# Edits to a minibinder against UPF0235 protein FD142_1289

The target was the bacterial UPF0235 protein FD142_1289.

Target sequence: MIATETGSNWLRPLADGVEIILHIQPGACRTEIVGPRGDALKVRVAARAVDGAANEALLDFLAQCLGLRRRAVRILRGELSRHKAIWAAIGPDVAIRRLMGTT

Starting binder sequence: MSLRERFERAARRYARSLDPEQWRSIRRVVRTLRAGRPLTENERAFIFYILVQALKTMRSRREARYWYREYSRAFERGDFAPFLRLLEILLAAQ

Predicted starting complex, target first:
């Protein structure tokens, strides 16, 4: 209840999980969540380009961050774009806490 | 124009910003509610989020507060009929 009222532009509840709006910055030394930037969550990716291998690494990273199995995270839109929509089978409150870097 | 009509117009404006995944979720929740089945935690979070987003499109802050209170009271007592009506208004505007 409380977390849905604090809503984020980059995280949108769905009936079966959440939709996460990402902005991907390739070319980093390591993959990491930078933080909210406008209507997206900025994520640096340790990959030179946005391609299939980079996408799989991103999804593995997000699943780890969220404490989910890999199948519970997938790209909804933007496979070849720096602007991606990701689905995750998790509650919005837990997702925000785990992605915003609070240990 | 009545208080309710202004809220419904705001909901129709909000409908223009919904994406395909949100539409799929709306249809799922409408089916659940029409079948008389209870909502899951995610479904409850989703409908309250939709309400808040629709209220953000209202021009009057006083009227938005009024509807927020009315819907919150219904939500707290497990009365989701007002939310079903809201979702049906959104679907009709699709």

All structures and binding effects described here come from computation rather than measurement.

## Tryptophan in place of Glu43, serine in place of Tyr49

In the binder's third helix, Glu43 lay against target Ala15, and Tyr49 against target Arg12 and Pro13. Substituting tryptophan and serine gave a large loss of predicted affinity relative to the starting binder, which remained the parent sequence. The complex could not be modelled reliably, and neither edit could be singled out.

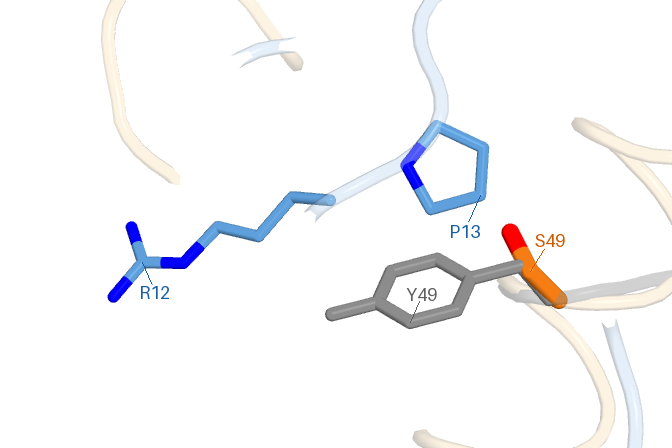
Serine in place of Tyr49, laid onto the parent's pose by target Arg12 and Pro13, with the old side chain gray, the new one orange and target residues blue. Each close-up shows one of several predicted models, with close polar atoms joined by dashes; the text counts only contacts that most of the models share.

## Phenylalanine in place of Glu43

Phenylalanine replaced the glutamate beside target Ala15. Against the parent sequence, predicted binding was much weaker, and the edit was dropped. Phe43 still touched Ala15, while binder Arg28 no longer did. A rigid ring may fit poorly beside this target loop.

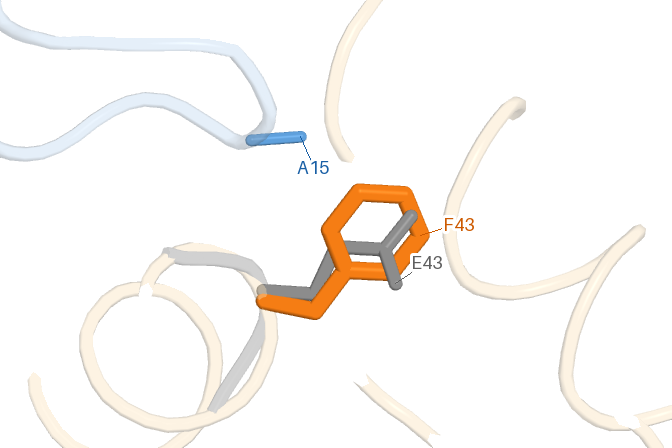
Phenylalanine in place of Glu43, with target Ala15.

## Arginine in place of Tyr49

Tyr49 covered target Arg12 and Pro13. The binder with arginine here was expected to bind less avidly than the parent sequence and was set aside. Arg49 kept Pro13, formed a salt bridge with target Glu5 and hydrogen-bonded to the target's Thr6 backbone; binder Lys56 also paired with Glu5. These polar gains apparently did not make up for losing a ring against Arg12.

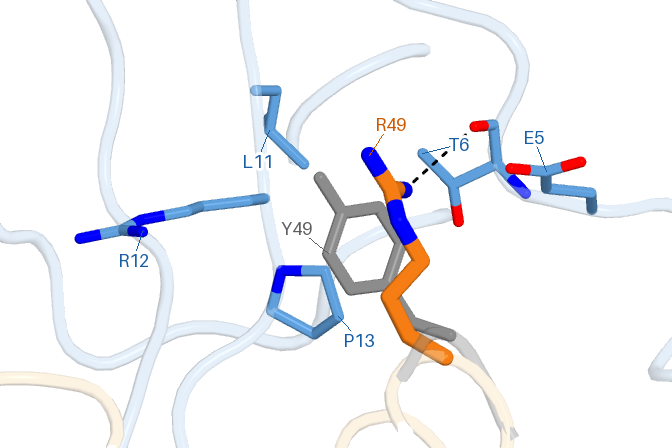
Arginine in place of Tyr49, with target Glu5, Thr6, Leu11, Arg12 and Pro13.

## Tyrosine in place of Phe75

Phe75, in the binder's fourth helix, had no stable target contact. Given tyrosine, the binder was predicted to bind about as well, and the parent sequence stood. Tyr75 also stayed clear of the target, so its hydroxyl presumably had little to contribute.

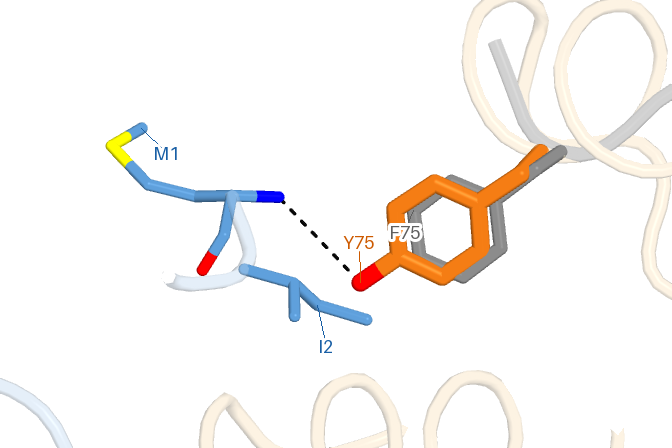
Tyrosine in place of Phe75, with target Met1 and Ile2.

## Leucine in place of Glu21, proline in place of Ser25

In the binder's second helix, Glu21 touched target Leu14 and Leu76, while Ser25 rested on target Ala15 and hydrogen-bonded to its backbone. With leucine and proline, modelled binding was far looser, and both were discarded. No dependable complex emerged. Proline lacks serine's hydroxyl and can distort a helix, but its effect was not separated from leucine's.

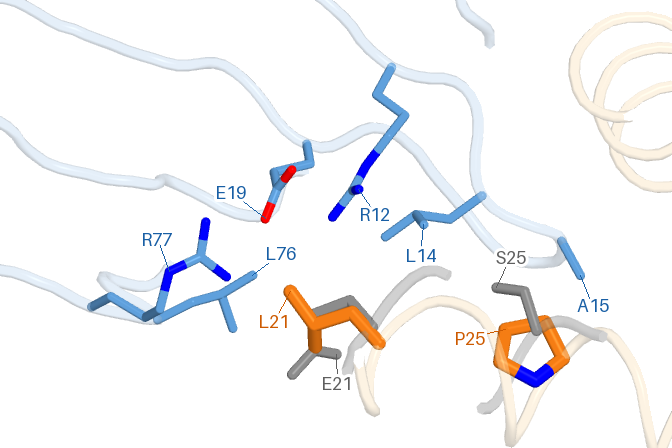
Leucine and proline in place of Glu21 and Ser25, with target Arg12, Leu14, Ala15, Glu19, Leu76 and Arg77.

## Serine in place of Asp19, arginine in place of Phe48

Binder Asp19, in a loop, formed a salt bridge with target Arg12 but lay near the like-charged target Glu19. Phe48, in the third helix, had no lasting target contact. Serine and arginine left predicted affinity roughly unchanged and were not adopted. Ser19 hydrogen-bonded to target Glu19, Arg48 found no steady partner, and binder Tyr68 reached target Ile2. Losing the salt bridge may have been offset by relieving the repulsion.

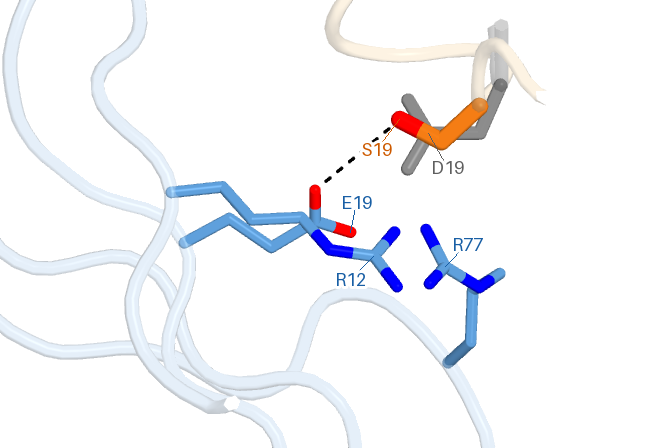
Serine in place of Asp19, with target Arg12, Glu19 and Arg77.

## Tyrosine in place of Glu43

Tyrosine replaced the glutamate that met target Ala15. Compared with the parent sequence, computed binding was much weaker, and the edit was rejected. Tyr43 touched Ala15, while binder Arg28 traded that residue for a salt bridge with target Asp16. As with phenylalanine, the ring seemed ill suited here.

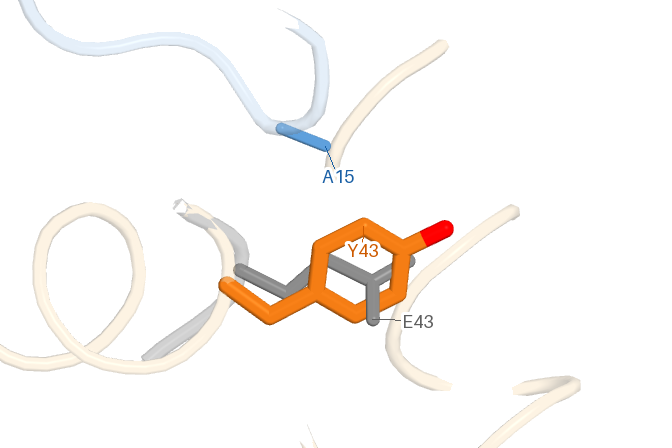
Tyrosine in place of Glu43, with target Ala15.

## Glutamate in place of Asp19, histidine in place of Tyr49

Binder Asp19 paired with target Arg12, and Tyr49 lay on Arg12 and Pro13. The binder with glutamate and histidine was expected to bind about as avidly as the parent sequence, which was retained. The glutamate only grazed target Arg12 and Arg77, but His49 preserved both of tyrosine's contacts, suggesting that a smaller ring could serve.

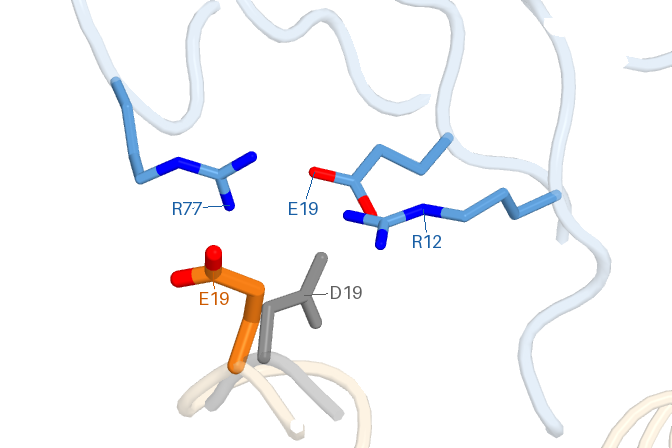
Glutamate in place of Asp19, with target Arg12, Glu19 and Arg77.

## Threonine in place of Glu43

This design shortened the side chain facing target Ala15. Given threonine, the binder was predicted to bind worse, so Glu43 stayed. Thr43 hydrogen-bonded to the Ala15 backbone, and binder Arg28 again shifted from Ala15 to target Asp16. Bulk was apparently not the only issue; glutamate's charge may also have mattered.

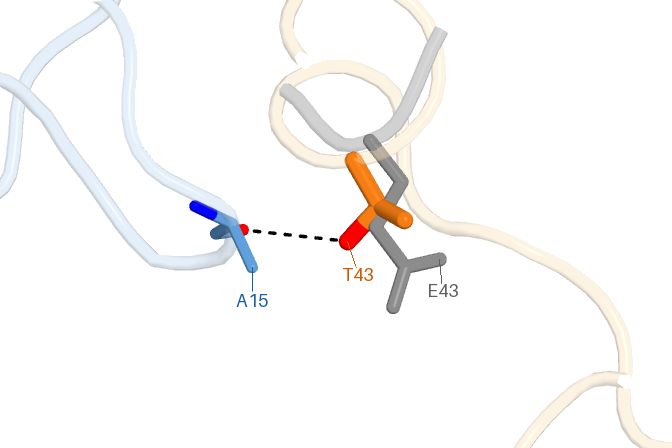
Threonine in place of Glu43, with target Ala15.

## Isoleucine in place of Ser25

Binder Ser25 donated a hydrogen bond to the backbone of target Ala15. With isoleucine, modelled binding was far looser, and the parent sequence was kept. No reliable placement was found. The branched side chain could not make that bond and probably crowded the target loop.

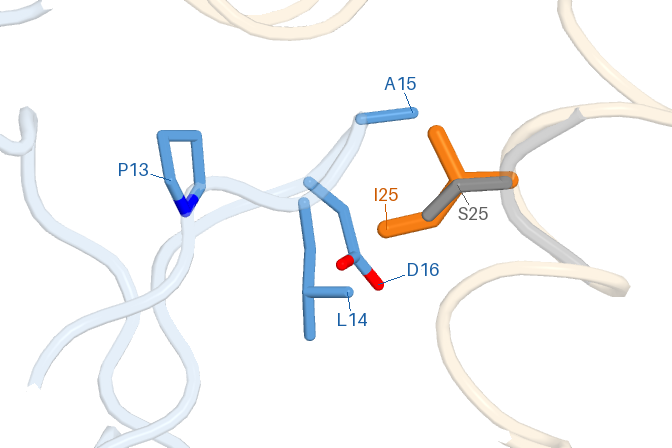
Isoleucine in place of Ser25, laid onto the parent's pose by target Pro13, Leu14, Ala15 and Asp16.

## Aspartate in place of Ser25, glutamate in place of Tyr49

Binder Ser25 engaged target Ala15, and Tyr49 engaged target Arg12 and Pro13. The two acidic replacements brought a large loss of predicted affinity and were abandoned. The binder's position was uncertain. Either the missing hydroxyl at position 25 or the missing ring at 49 could have been responsible.

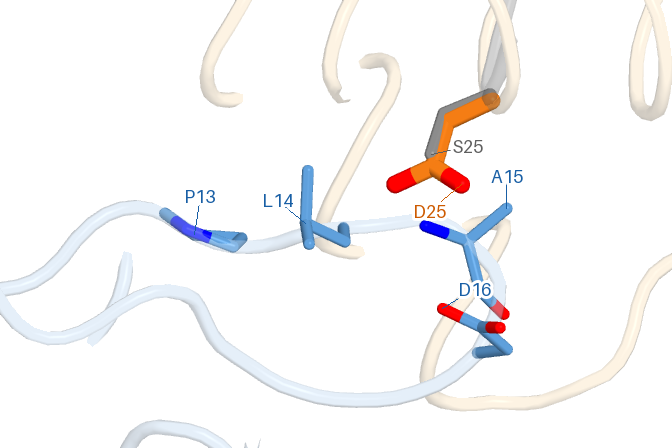
Aspartate in place of Ser25, laid onto the parent's pose by target Pro13, Leu14, Ala15 and Asp16.

## Glutamate in place of Asp19

Glutamate alone replaced the binder aspartate that paired with target Arg12. Predicted binding was about equivalent to that of the parent sequence, which stood. The longer side chain formed salt bridges with target Arg12 and Arg77 but remained near target Glu19. Such mixed charges may offer little net reward.

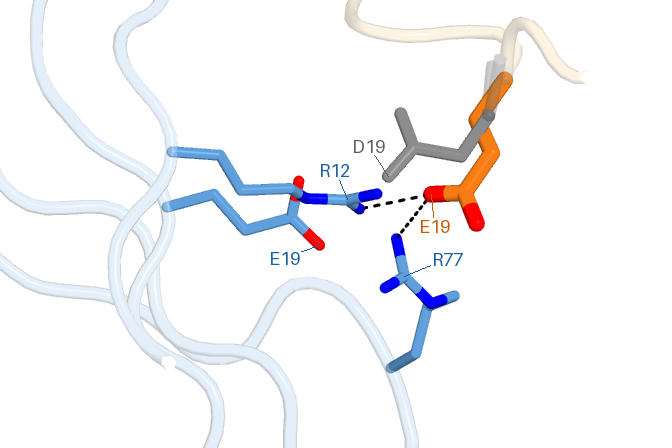
Glutamate in place of Asp19, with target Arg12, Glu19 and Arg77.

## Lysine in place of Asp19, arginine in place of Glu43

Binder Asp19 paired with target Arg12, and Glu43 touched target Ala15. With both charges reversed, the binder was expected to bind less avidly, and neither edit was kept. Lys19 merely brushed Arg12. Arg43 touched Ala15 and paired with target Asp16, as did binder Arg28, which left Ala15. The loss matched other replacements of Glu43, although lysine may have contributed.

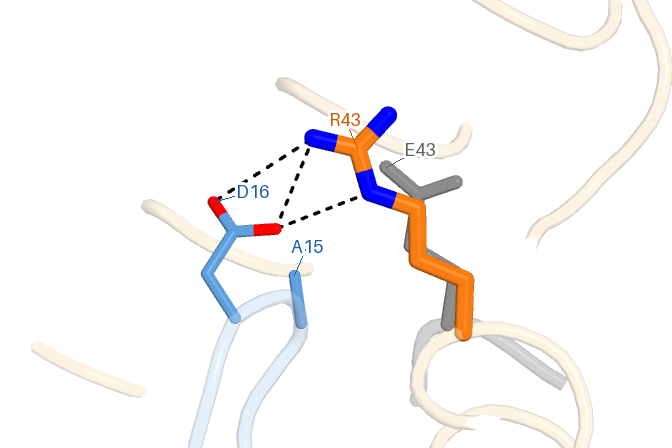
Arginine in place of Glu43, with target Ala15 and Asp16.

## Asparagine in place of Arg28

Arg28, in the binder's second helix, leaned on target Ala15. Given asparagine, the binder was predicted to bind much as before, and the parent sequence stayed. Asn28 had no persistent target contact. The Arg28 contact thus seemed dispensable, making its loss an unlikely explanation for the results at position 43.

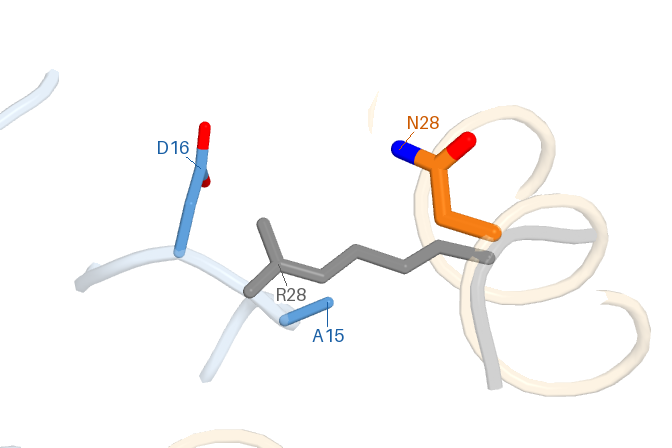
Asparagine in place of Arg28, with target Ala15 and Asp16.

## Proline in place of Glu21

Binder Glu21 lay against target Leu14 and Leu76. With proline, modelled binding was tighter, and this design became the parent sequence. Pro21 retained only Leu14, so added contacts did not explain the gain. An uncharged residue may suit this hydrophobic patch, and proline is often well accommodated near the start of a helix.

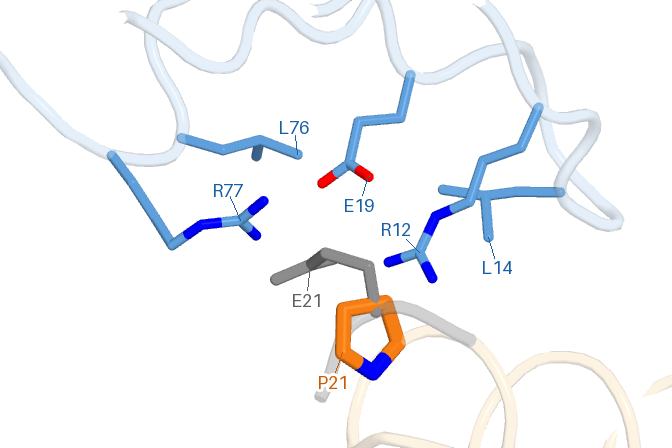
Proline in place of Glu21, with target Arg12, Leu14, Glu19, Leu76 and Arg77.

## Isoleucine in place of Pro21, tryptophan in place of Arg28

Binder Pro21 touched target Leu14, and Arg28 touched target Ala15. Isoleucine and tryptophan gave about the same predicted affinity as the new parent sequence and were not carried forward. Ile21 reached target Leu14 and Leu76, while Trp28 scarcely met Ala15. Nonpolar character at position 21 may matter more than proline itself, though the edits were not separated.

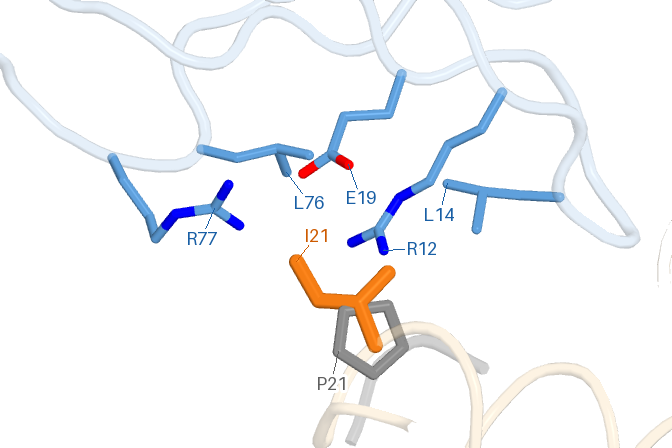
Isoleucine in place of Pro21, with target Arg12, Leu14, Glu19, Leu76 and Arg77.

## Valine in place of Phe46, arginine in place of Phe48

In the binder's third helix, Phe46 contacted target Leu14 and Ala15, whereas Phe48 had no steady partner. With valine and arginine, predicted binding was stronger than for the parent sequence, and both edits were carried forward. Val46 sat on target Pro13 and Leu14, and Arg48 grazed target Met1 and Glu5. Binder Asn42 gained a hydrogen bond to the Leu14 backbone and took up contact with Ala15, which Glu43 lost; Ser25 also reached Leu14. The smaller valine may have let the helices settle closer to the target, but neither edit was tested alone.

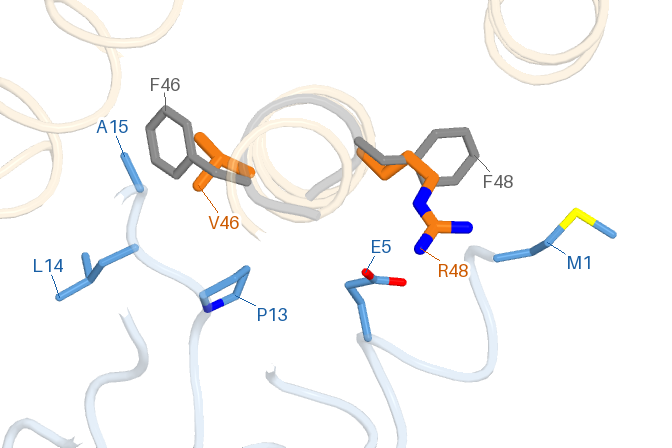
Valine and arginine in place of Phe46 and Phe48, with target Met1, Glu5, Pro13, Leu14 and Ala15.

## Asparagine in place of Val46, phenylalanine in place of Tyr68

Binder Val46 rested on target Pro13 and Leu14, and Tyr68, in the fourth helix, on target Ile2. The binder with asparagine and phenylalanine was expected to bind far less avidly, so the parent sequence stood. No trustworthy complex was obtained. A polar amide on a nonpolar patch was a plausible cause, though the lost tyrosine hydroxyl could not be excluded.

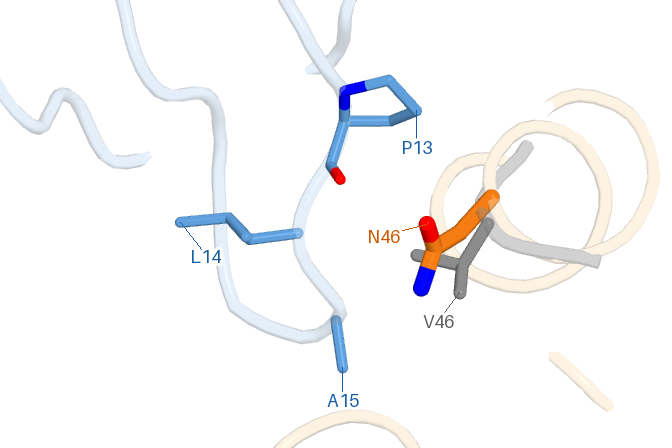
Asparagine in place of Val46, laid onto the parent's pose by target Pro13, Leu14 and Ala15.

## Glycine in place of Tyr71

Tyr71, in the binder's fourth helix, made no consistent target contact. Given glycine, the binder was predicted to bind about equally well, and the edit was not adopted. Gly71 likewise had no steady contact, as expected of a position outside the interface.

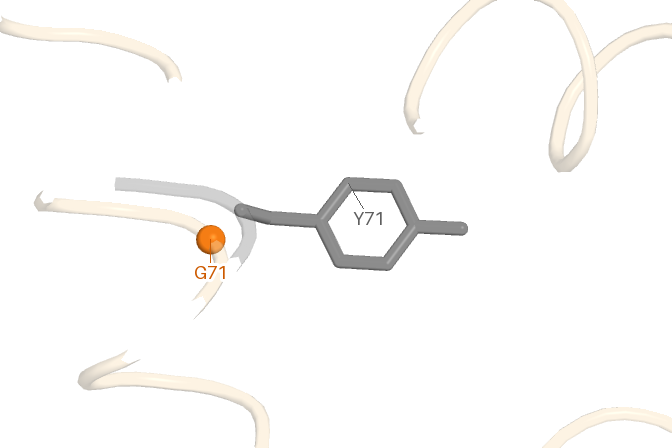
Glycine in place of Tyr71, with no target residue close enough to be drawn.

## The resulting binder and the target's preferences

The best design carried proline in place of Glu21, valine in place of Phe46 and arginine in place of Phe48. It was predicted to bind better than the starting binder, and its interface was modelled with confidence.

Final binder sequence: MSLRERFERAARRYARSLDPPQWRSIRRVVRTLRAGRPLTENERAVIRYILVQALKTMRSRREARYWYREYSRAFERGDFAPFLRLLEILLAAQ

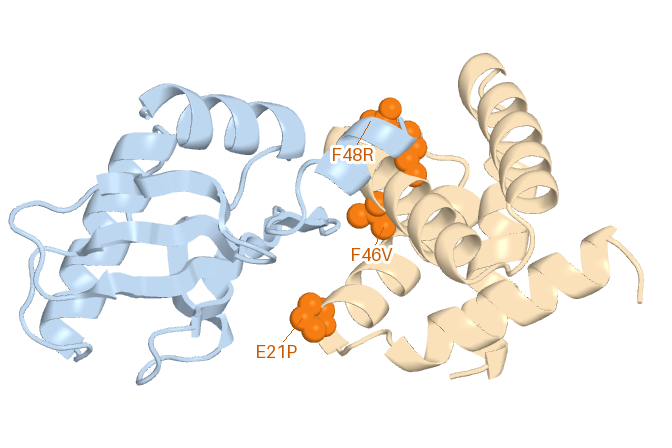
The whole final complex, with the target pale blue, the binder pale orange and the side chains that differ from the start as orange spheres.

The interface centred on the target's stretch from Arg12 to Ala15. The predictions favored a small hydrogen-bond donor at binder position 25, a nonpolar residue at 21 against target Leu14, and a ring at 49 over target Arg12 and Pro13. Glutamate was preferred to every replacement tried at 43, and the compact, nonpolar Val46 was favored in combination with Arg48. Binder Asn42, which hydrogen-bonded to the backbones of target Leu14, Gly17 and Ile90, and binder Ala45, against target Pro13 and Pro92, were never varied. Binder positions 19, 28, 71 and 75 appeared tolerant.

The predictions argued against aromatic residues at binder position 43, replacing Ser25, giving up the ring at 49 and, less certainly, a polar residue at 46. Extra salt bridges to target Glu5, Asp16 or Arg77 came with no predicted gain; close, largely nonpolar packing with hydrogen bonds to the target backbone appeared to count for more.